# Nanobody substitutions against a Robiginitalea DUF3298 protein

The target was a DUF3298 domain-containing protein from Robiginitalea, possibly a single domain of it. The site lay almost entirely on β-strands, where nonpolar and charged side chains sat close together.

Target sequence: MKTTLAPIQERPVRRLARVFTAILLILVPAGCQEPETLGFTPREYLGQVCADCPSVRVYVPEASEEKALGRAVNRSVREEVIEWLDYDEVSGASDIPEAIRAFGAGYRNLREQFPDEAIGWEATVEGVVALESDELLSLKLDGYIFTGGAHGFTRTRYLNFDKKSARELDNRELFRDLPGLEALAEAAFRDSQGIASDAEINSTGFMFEDNQFRLPDTIGFEAEGLVLLYNPYEVASYADGPVRVVIPYADANPYLALSAGMQPPA

Starting nanobody (VHH): QLQLVESGGGLVQAGGSLRLSCTASGSAYFMGWFRQGPGKEREFVASIRVFIGETYYVDSVKGRFTISRDNAKNTLYLQMNSLKSEDTAVYYCAASTTLAYDEFDHWGKGTRVTVSS

Co-folded model of the target and the binder:
């Protein structure tokens, strides 16, 4: 049907707004730099399909390796996925296909020893580019691993990179005022979970060590803000699921070491 | 090329319900719904991560709209309850073949929803 004119490559409102921003930047004299983004292509790794094979599916963004940042990103993603799939280090896997084979070998070994109790193993890993700014790249890895028992385990990890230095950052390196950020994060956690400021942090059933608020191990960046994510069992039971607190950038920015925003030229 | 075909739009009274469907001809990592009301820009409504099932909603529809997917039918749904006149729009199915939250690169032609008072 030609009447509506196939939405003439109509773009989402966000893309249209970005196009207008880019056009404005192009009108600036040739000496101005546009923000650079790293190129990504979806990469898929699948386990062998057979009646007695575990179900394994890994979907991750693969960065262009033209620049050091892309090589660092791909290395960090590969290492994390290997850690999730070959976690007891039996095979010493050095790439994702080897880790998938190690996962499958673990299942076959279980089946050989306990044929009546072997329940099919399962692994799913999905990575996404959660945020890319002028200074910061944040990738989110989500996984589900089932190797028997009452239930599988979900995991979330953020991989955060300094784009200038092409290096993965640890959590301490994300902040220029860690004590200030901790105070803000505790207030946000208490507010989101209904814990009064004068109550003990564990008074409603959380399991913080020593009854003291602590930042989660999993910290990342998304469009809506700084994400603080406690994985299952970190501060609550598995049945309670992950605990997620988002601090809007307006509140978090004074404490961040790197900008999460795309900023126009001065 | 991935094709997206919407259906289920129509006229409904305020407070009523409607379910939109979108059948996809292939695989995507994210699928979602956008809408464009009269005289307005297209806006995000809801999305789902196809493989892990995580969902996202714009605040104005939280608690009223539910996004879901039938993997066997390769079909995306939007259940719209407690409809309001401001929900009147053309609703577009969208999909992303990338692993990035905000890069929807395939679009359906849309289905019209009219909410009368």
């Amino acid at each position: 049907m030609k009447t509506t004119l196939a939405p003439i490559q109509e773009r989402p409102v966000r893309r249209l707004a970005r196009v207008f921003t880019a056009i404005l930047l192009i009108l600036v004299p040739a000496g101005c730099q546009e923000p650079e983004t790293l190129g990504f292509t979806p990469r898929e790794y699948l386990g062998q399909v057979c009646a007695d094979c575990p179900s394994v599916r890994v979907y991750v963004p693969e960065a262009s390796e033209e620049k050091a940042l892309g090589r660092a990103v791909n290395r960090s993603v590969r290492e994390e996925v290997i850690e999730w799939l070959d976690y007891d280090e039996v095979s010493g896997a050095s790439d994702i296909p080897e880790a998938i084979r190690a996962f499958g070998a673990g299942y076959r070994n279980l089946r050989e020893q306990f044929p009546d109790e072997a329940i099919g193993w399962e692994a799913t890993v999905e990575g996404v580019v959660a945020l890319e700014s002028d200074e910061l790249l944040s990738l989110k890895l989500d996984g589900y691993i089932f190797t028997g028992g009452a239930h599988g385990f979900t995991r979330t990890r953020y991989l955060n990179f300094d784009k200038k230095s092409a290096r993965e950052l640890d959590n301490r390196e994300l902040f220029r005022d860690l004590p200030g950020l901790e105070a803000l994060a505790e207030a946000a956690f208490r507010d989101s979970q209904g814990i009064a400021s004068d109550a003990e942090i564990n008074s409603t059933g959380f399991m913080f060590e020593d009854n003291q608020f602590r930042l989660p191990d999993t910290i990342g960046f998304e469009a809506e803000g700084l994400v603080l994510l406690y994985n299952p069992y970190e501060v609550a039971s598995y049945a309670d699921g992950p605990v997620r607190v988002v601090i809007p950038y307006a509140d978090a920015n004074p404490y961040l070491a790197l900008s999460a925003g795309m900023q126009p030229p001065a | 090329q991935l094709q997206l075909v919407e259906s289920g739009g129509g006229l409904v009274q305020a407070g009523g319900s409607l379910r939109l469907s979108c059948t996809a001809s292939g695989s995507a990592y994210f699928m979602g719904w956008f809408r464009q009301g009269p005289g307005k820009e297209r806006e995000f409504v809801a999305s789902i991560r196809v493989f892990i099932g995580e969902t996202y909603y714009v605040d104005s529809v939280k608690g009223r709209f539910t996004i879901s997917r039938d993997n066997a039918k390769n079909t995306l749904y939007l259940q719209m309850n407690s409809l309001k006149s401001e929900d009147t729009a053309v609703y577009y199915c969208a999909a992303s073949t990338t692993l990035a939250y905000d890069e929807f690169d395939h679009w359906g032609k849309g289905t019209r929803v009219t909410v009368s008072s």

All structures and binding outcomes here were computed, and none was measured. Residues are numbered sequentially along each chain, without an antibody numbering scheme. Each candidate carried one binder substitution and was compared with the parent sequence, the best design up to that point.

## 1. F30W

The F30W variant showed sharply reduced predicted binding to the target. In the parent sequence, binder F30 in CDR1 rested against target V128. With tryptophan there, the complex could not be modelled with confidence. The larger indole may not have fitted a space that accommodated a phenyl ring, and F30 was kept.

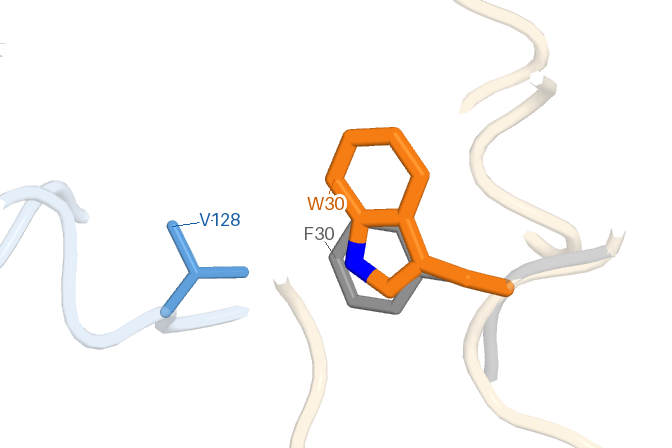
F30W overlaid on the parent pose near target V128, with the old side chain in gray, the new one in orange and the target in blue. In every panel, a dashed line is a polar contact in that particular model; the text goes by what most predictions agree on, which may be fewer bonds.

## 2. Y101V

With Y101V, the binder was predicted to bind far less strongly. Binder Y101, in CDR3, had covered target V128 and A130 and hydrogen-bonded to target K140. The valine candidate had no reliable pose. Valine is nonpolar like V128 and A130, but it may have been too short to cover them and make up for the lost hydrogen bond. The substitution was dropped.

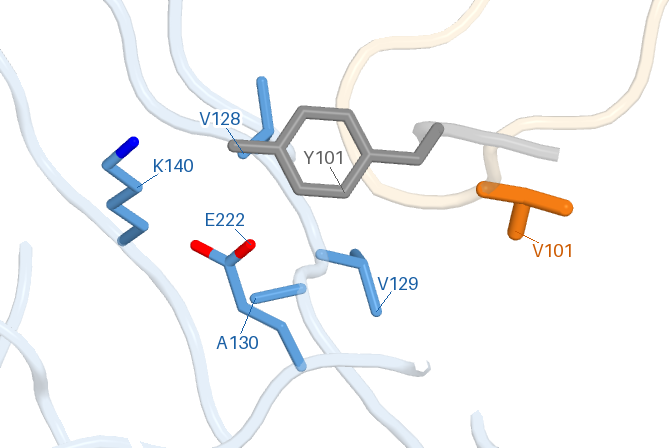
Y101V overlaid on the parent pose, with target V128, V129, A130, K140 and E222.

## 3. L99Y

Predicted affinity for the L99Y variant went down steeply. Binder L99, also in CDR3, sat among target P42, Y59, V60, P61 and E126, and its backbone hydrogen-bonded to that of target V129. Tyrosine left the binder's placement uncertain. Its long, rigid, polar-tipped side chain probably suited this largely nonpolar pocket poorly, and leucine stayed.

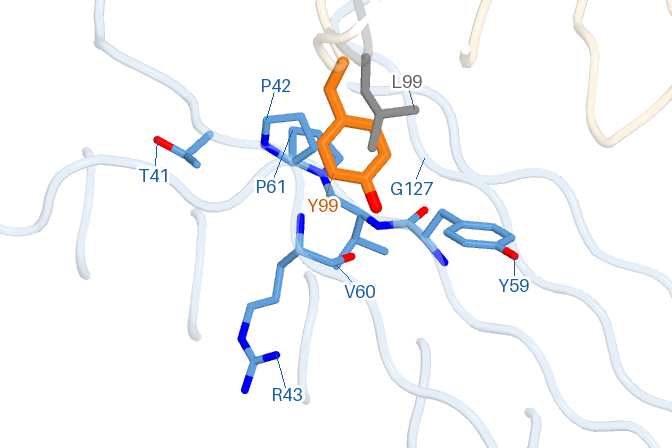
L99Y overlaid on the parent pose, among target residues including P42, Y59, V60 and P61.

## 4. R49K

The R49K variant showed much weaker computed binding. Binder R49, at the start of CDR2, formed salt bridges with target E126 and D142, close to the like charge of target K140. Lysine preserved the positive charge, yet no dependable complex emerged. This suggested that arginine's reach and broad guanidinium group were needed to span the acids. The parent sequence was unchanged.

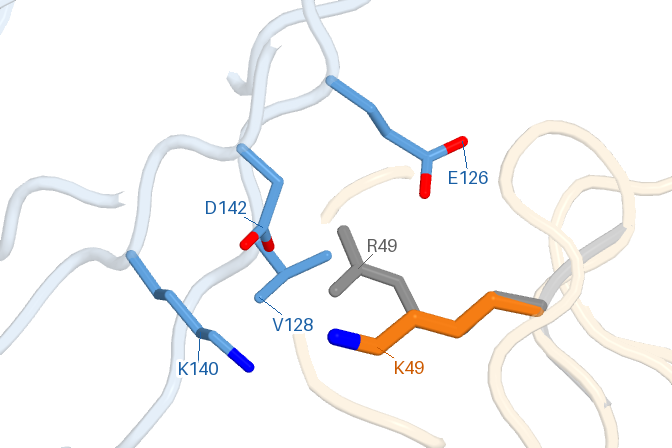
R49K overlaid on the parent pose, with target E126, V128, K140 and D142.

## 5. F51L

With F51L, the binder was expected to bind more strongly. Binder F51, in CDR2, had contacted only target Y59. Leucine kept that contact and also lay against target R57, T124 and E126, and the binder shifted on the target. The smaller, branched side chain may have settled between these residues more readily than a flat ring. F51L was carried into the parent sequence.

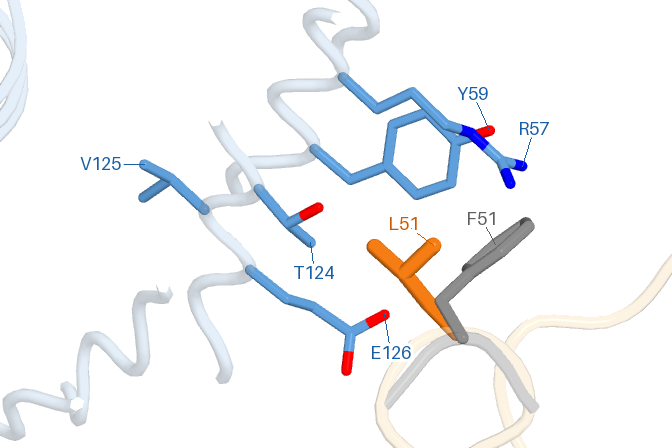
F51L with target R57, Y59, T124, V125 and E126.

## 6. R49F

Predicted affinity for the R49F variant fell a long way. In the new parent sequence, binder R49 still paired with target E126 and D142, whereas the phenylalanine candidate could not be placed reliably. A neutral ring would ease any repulsion from target K140, but it cannot form salt bridges and probably left the acids poorly compensated. Arginine was retained.

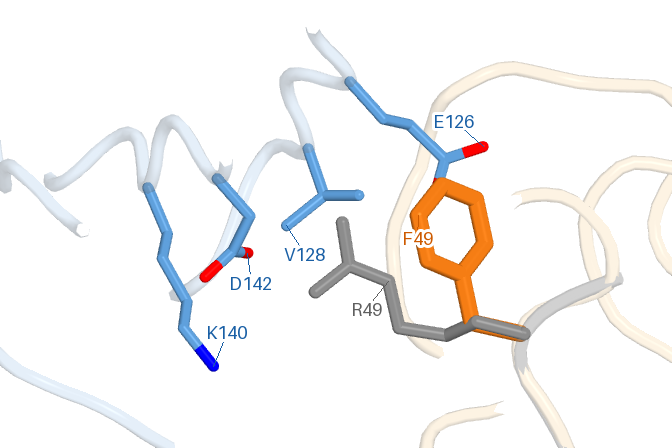
R49F overlaid on the parent pose, with target E126, V128, K140 and D142.

## 7. E54Y

The E54Y variant showed greatly reduced modelled binding. Binder E54, in CDR2, mirrored R49: it formed a salt bridge with target K140 while lying near the like charge of target D142. With tyrosine, the predicted arrangement was unreliable. Pairing with K140 may have been worth more than relief from D142, although the ring's bulk could also have interfered. E54 stayed.

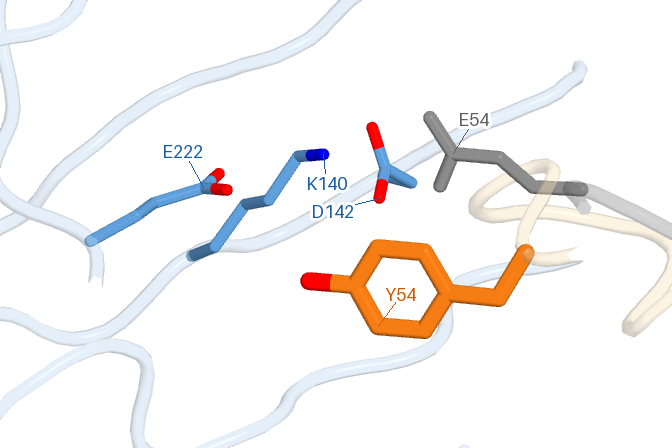
E54Y with target K140, D142 and E222.

## 8. Y101I

With Y101I, the binder was predicted to bind more tightly. In the parent sequence, now carrying L51, binder Y101 contacted target V128, A130 and E222, hydrogen-bonded to target K140 and shared a backbone hydrogen bond with target V129. Isoleucine kept V128, A130 and the backbone bond but gave up E222 and K140, and the pose moved again.

The tyrosine's bond to K140 therefore appeared dispensable. Isoleucine, one carbon larger than valine, may have covered the nonpolar patch more fully. However, Y101V had been tested without F51L, so the difference could not be assigned to size alone. Y101I joined the parent sequence.

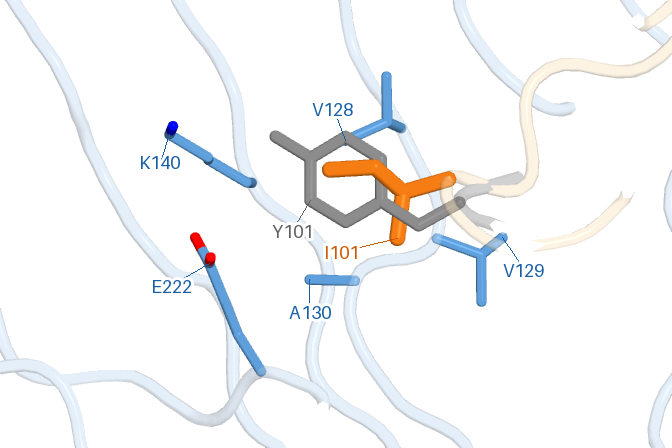
Y101I with target V128, V129, A130, K140 and E222.

## 9. Y29N

Predicted affinity for the Y29N variant dropped sharply. Binder Y29, in CDR1, had lain against target P42 and Y59 from the start, and by this stage it also touched and hydrogen-bonded to target E44. Asparagine gave no well-defined complex. It can form hydrogen bonds, but it probably lacked the reach and the aromatic surface that suit these neighbours. Y29 was kept.

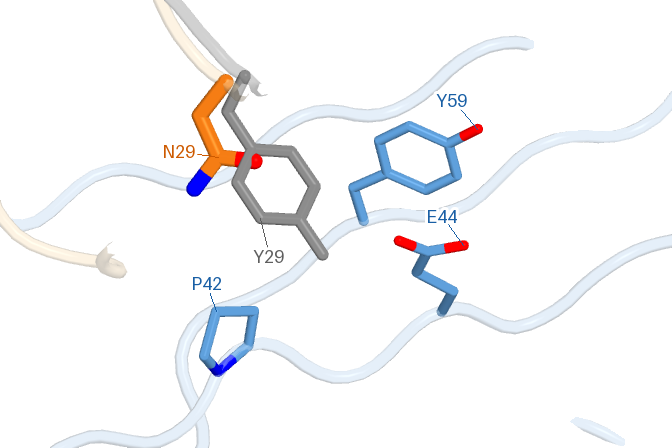
Y29N overlaid on the parent pose, with target P42, E44 and Y59.

## 10. R49G

The R49G variant showed far poorer predicted binding. Glycine removed the binder side chain that bridged target E126 and D142, and the binding geometry became uncertain. Added backbone flexibility may have contributed, but loss of the guanidinium group was the simplest explanation common to lysine, phenylalanine and glycine. The candidate was set aside.

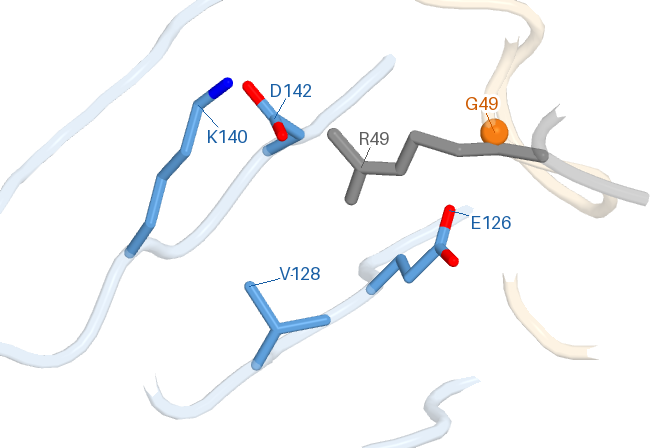
R49G with target E126, V128, K140 and D142.

## 11. T98M

With T98M, the binder was expected to bind much more weakly. Binder T98, in CDR3, only grazed target P42, yet the methionine candidate had no trustworthy pose. So slight a contact did not explain so large a loss. The longer, unbranched side chain might have disturbed the loop that presented binder L99. Threonine remained.

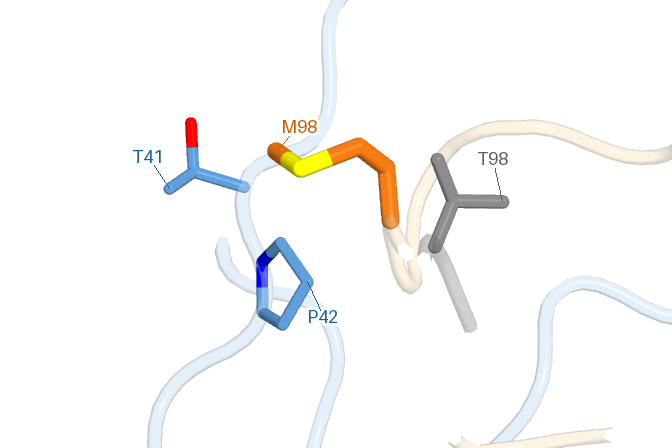
T98M overlaid on the parent pose, with target T41 and P42.

## 12. F30Y

Predicted affinity for the F30Y variant went far down. Binder F30 still leaned on target V128, and adding just a hydroxyl left the complex unresolved in the model. As with tryptophan, the side chain was larger and more polar than phenylalanine, which may have been costly in a snug nonpolar contact. The substitution was not carried forward.

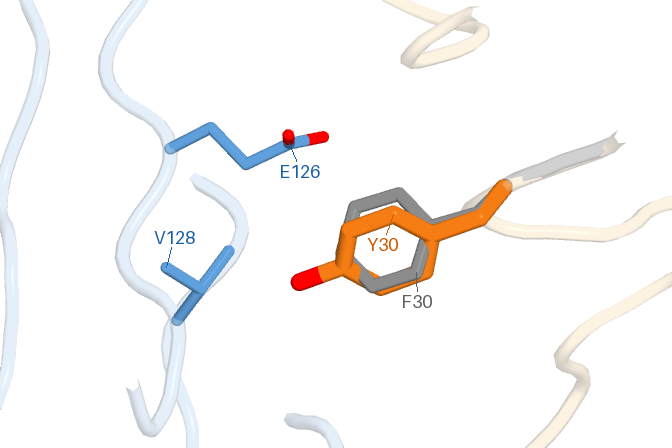
F30Y overlaid on the parent pose, with target E126 and V128.

## 13. I52K

The I52K variant showed a large loss of computed binding. Binder I52, in CDR2, had contacted target E126 in the starting design and now lay against target D142. Lysine could in principle have paired with either acid, but no convincing pose was found. It may have competed with binder R49 or sacrificed the close fit of a branched side chain. I52 was retained.

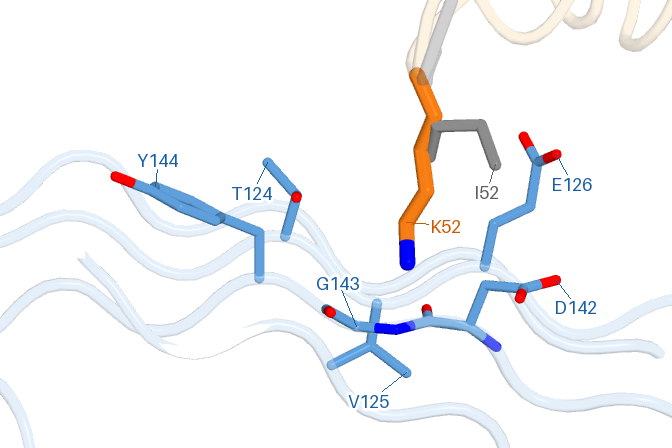
I52K overlaid on the parent pose, among target residues including T124, E126, D142 and Y144.

## 14. F30S

With F30S, the binder was predicted to bind far less tightly. Serine removed the binder ring that met target V128, and the candidate could not be positioned with confidence. Since a small polar residue and the larger aromatics had all fared badly, the position seemed to depend on phenylalanine's size and nonpolar character. The parent sequence stood.

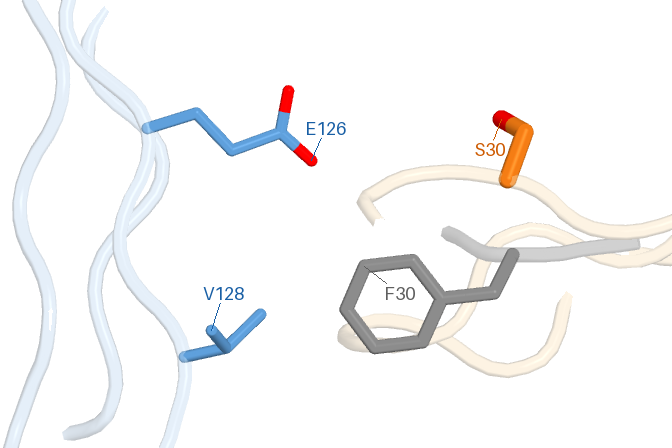
F30S with target E126 and V128.

## 15. A100I

Predicted affinity for the A100I variant went up. Binder A100, between L99 and I101 in CDR3, had made only glancing contact with target V129, whereas isoleucine packed against it. The gain probably came from burying more nonpolar surface on a residue whose backbone was already hydrogen-bonded to the flanking binder positions. A100I was carried forward.

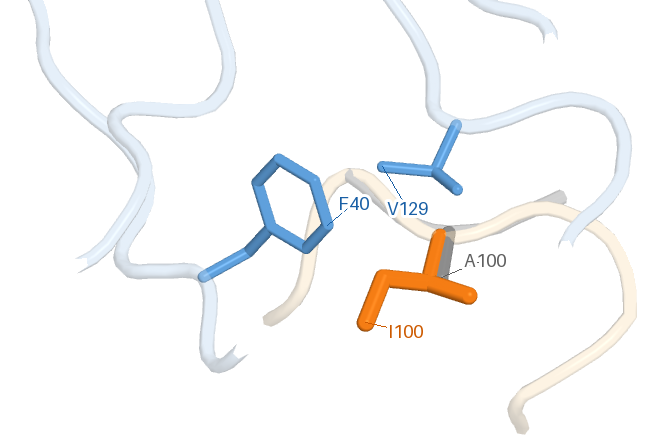
A100I with target F40 and V129.

## 16. L99R

The L99R variant showed severely reduced predicted binding. Binder L99 still occupied the pocket of target P42, Y59, V60, P61 and E126, with its backbone bonded to target V129. Arginine yielded no credible complex despite the nearby acid. Like tyrosine, it was probably too large and polar for this pocket. Leucine was kept.

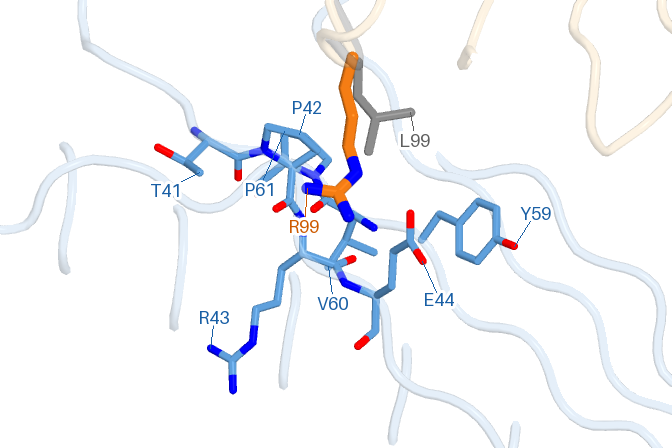
L99R overlaid on the parent pose, among target residues including P42, Y59, V60 and P61.

## The best design

The best design combined F51L, Y101I and A100I. It ranked far above the starting nanobody in predicted binding, and its interface was modelled with confidence.

Final sequence: QLQLVESGGGLVQAGGSLRLSCTASGSAYFMGWFRQGPGKEREFVASIRVLIGETYYVDSVKGRFTISRDNAKNTLYLQMNSLKSEDTAVYYCAASTTLIIDEFDHWGKGTRVTVSS

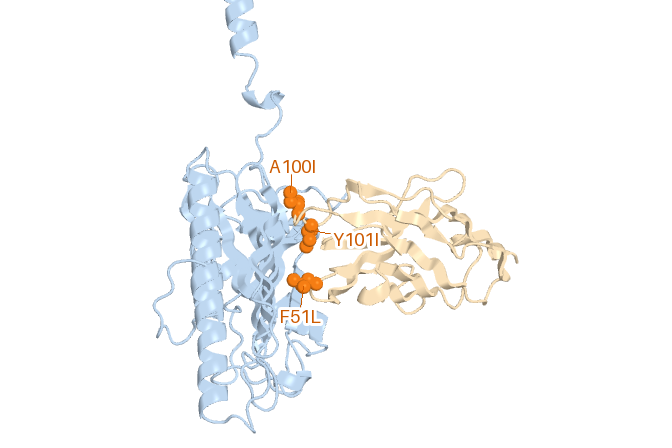
The whole final complex, with the target in pale blue, the binder in pale orange and the side chains that differ from the start as orange spheres.

## What the target wanted from a binder

The predictions favored branched nonpolar side chains along CDR3: binder L99 in the pocket around target P42, Y59 and P61, I100 on target V129, and I101 over target V128 and A130. Backbone hydrogen bonds from binder positions 99 and 101 tied this stretch to target V129.

In CDR2, they favored leucine over phenylalanine at binder position 51, against target R57, Y59, T124 and E126, and isoleucine over lysine at 52. The charged patch was best matched by binder R49 facing target E126 and D142, and binder E54 facing target K140. In CDR1, they favored specific aromatics: binder Y29 against target P42, E44 and Y59, and binder F30 against target V128.

On the binder, the predictions argued against larger, more polar residues at 99, methionine at 98, and every replacement tried at 29, 30, 49 and 54. Valine at 101 was also disfavored, though tested only in the starting design. A nearby target acid was not enough to justify a new positive charge, and even substitutions as conservative as R49K and F30Y carried large predicted costs.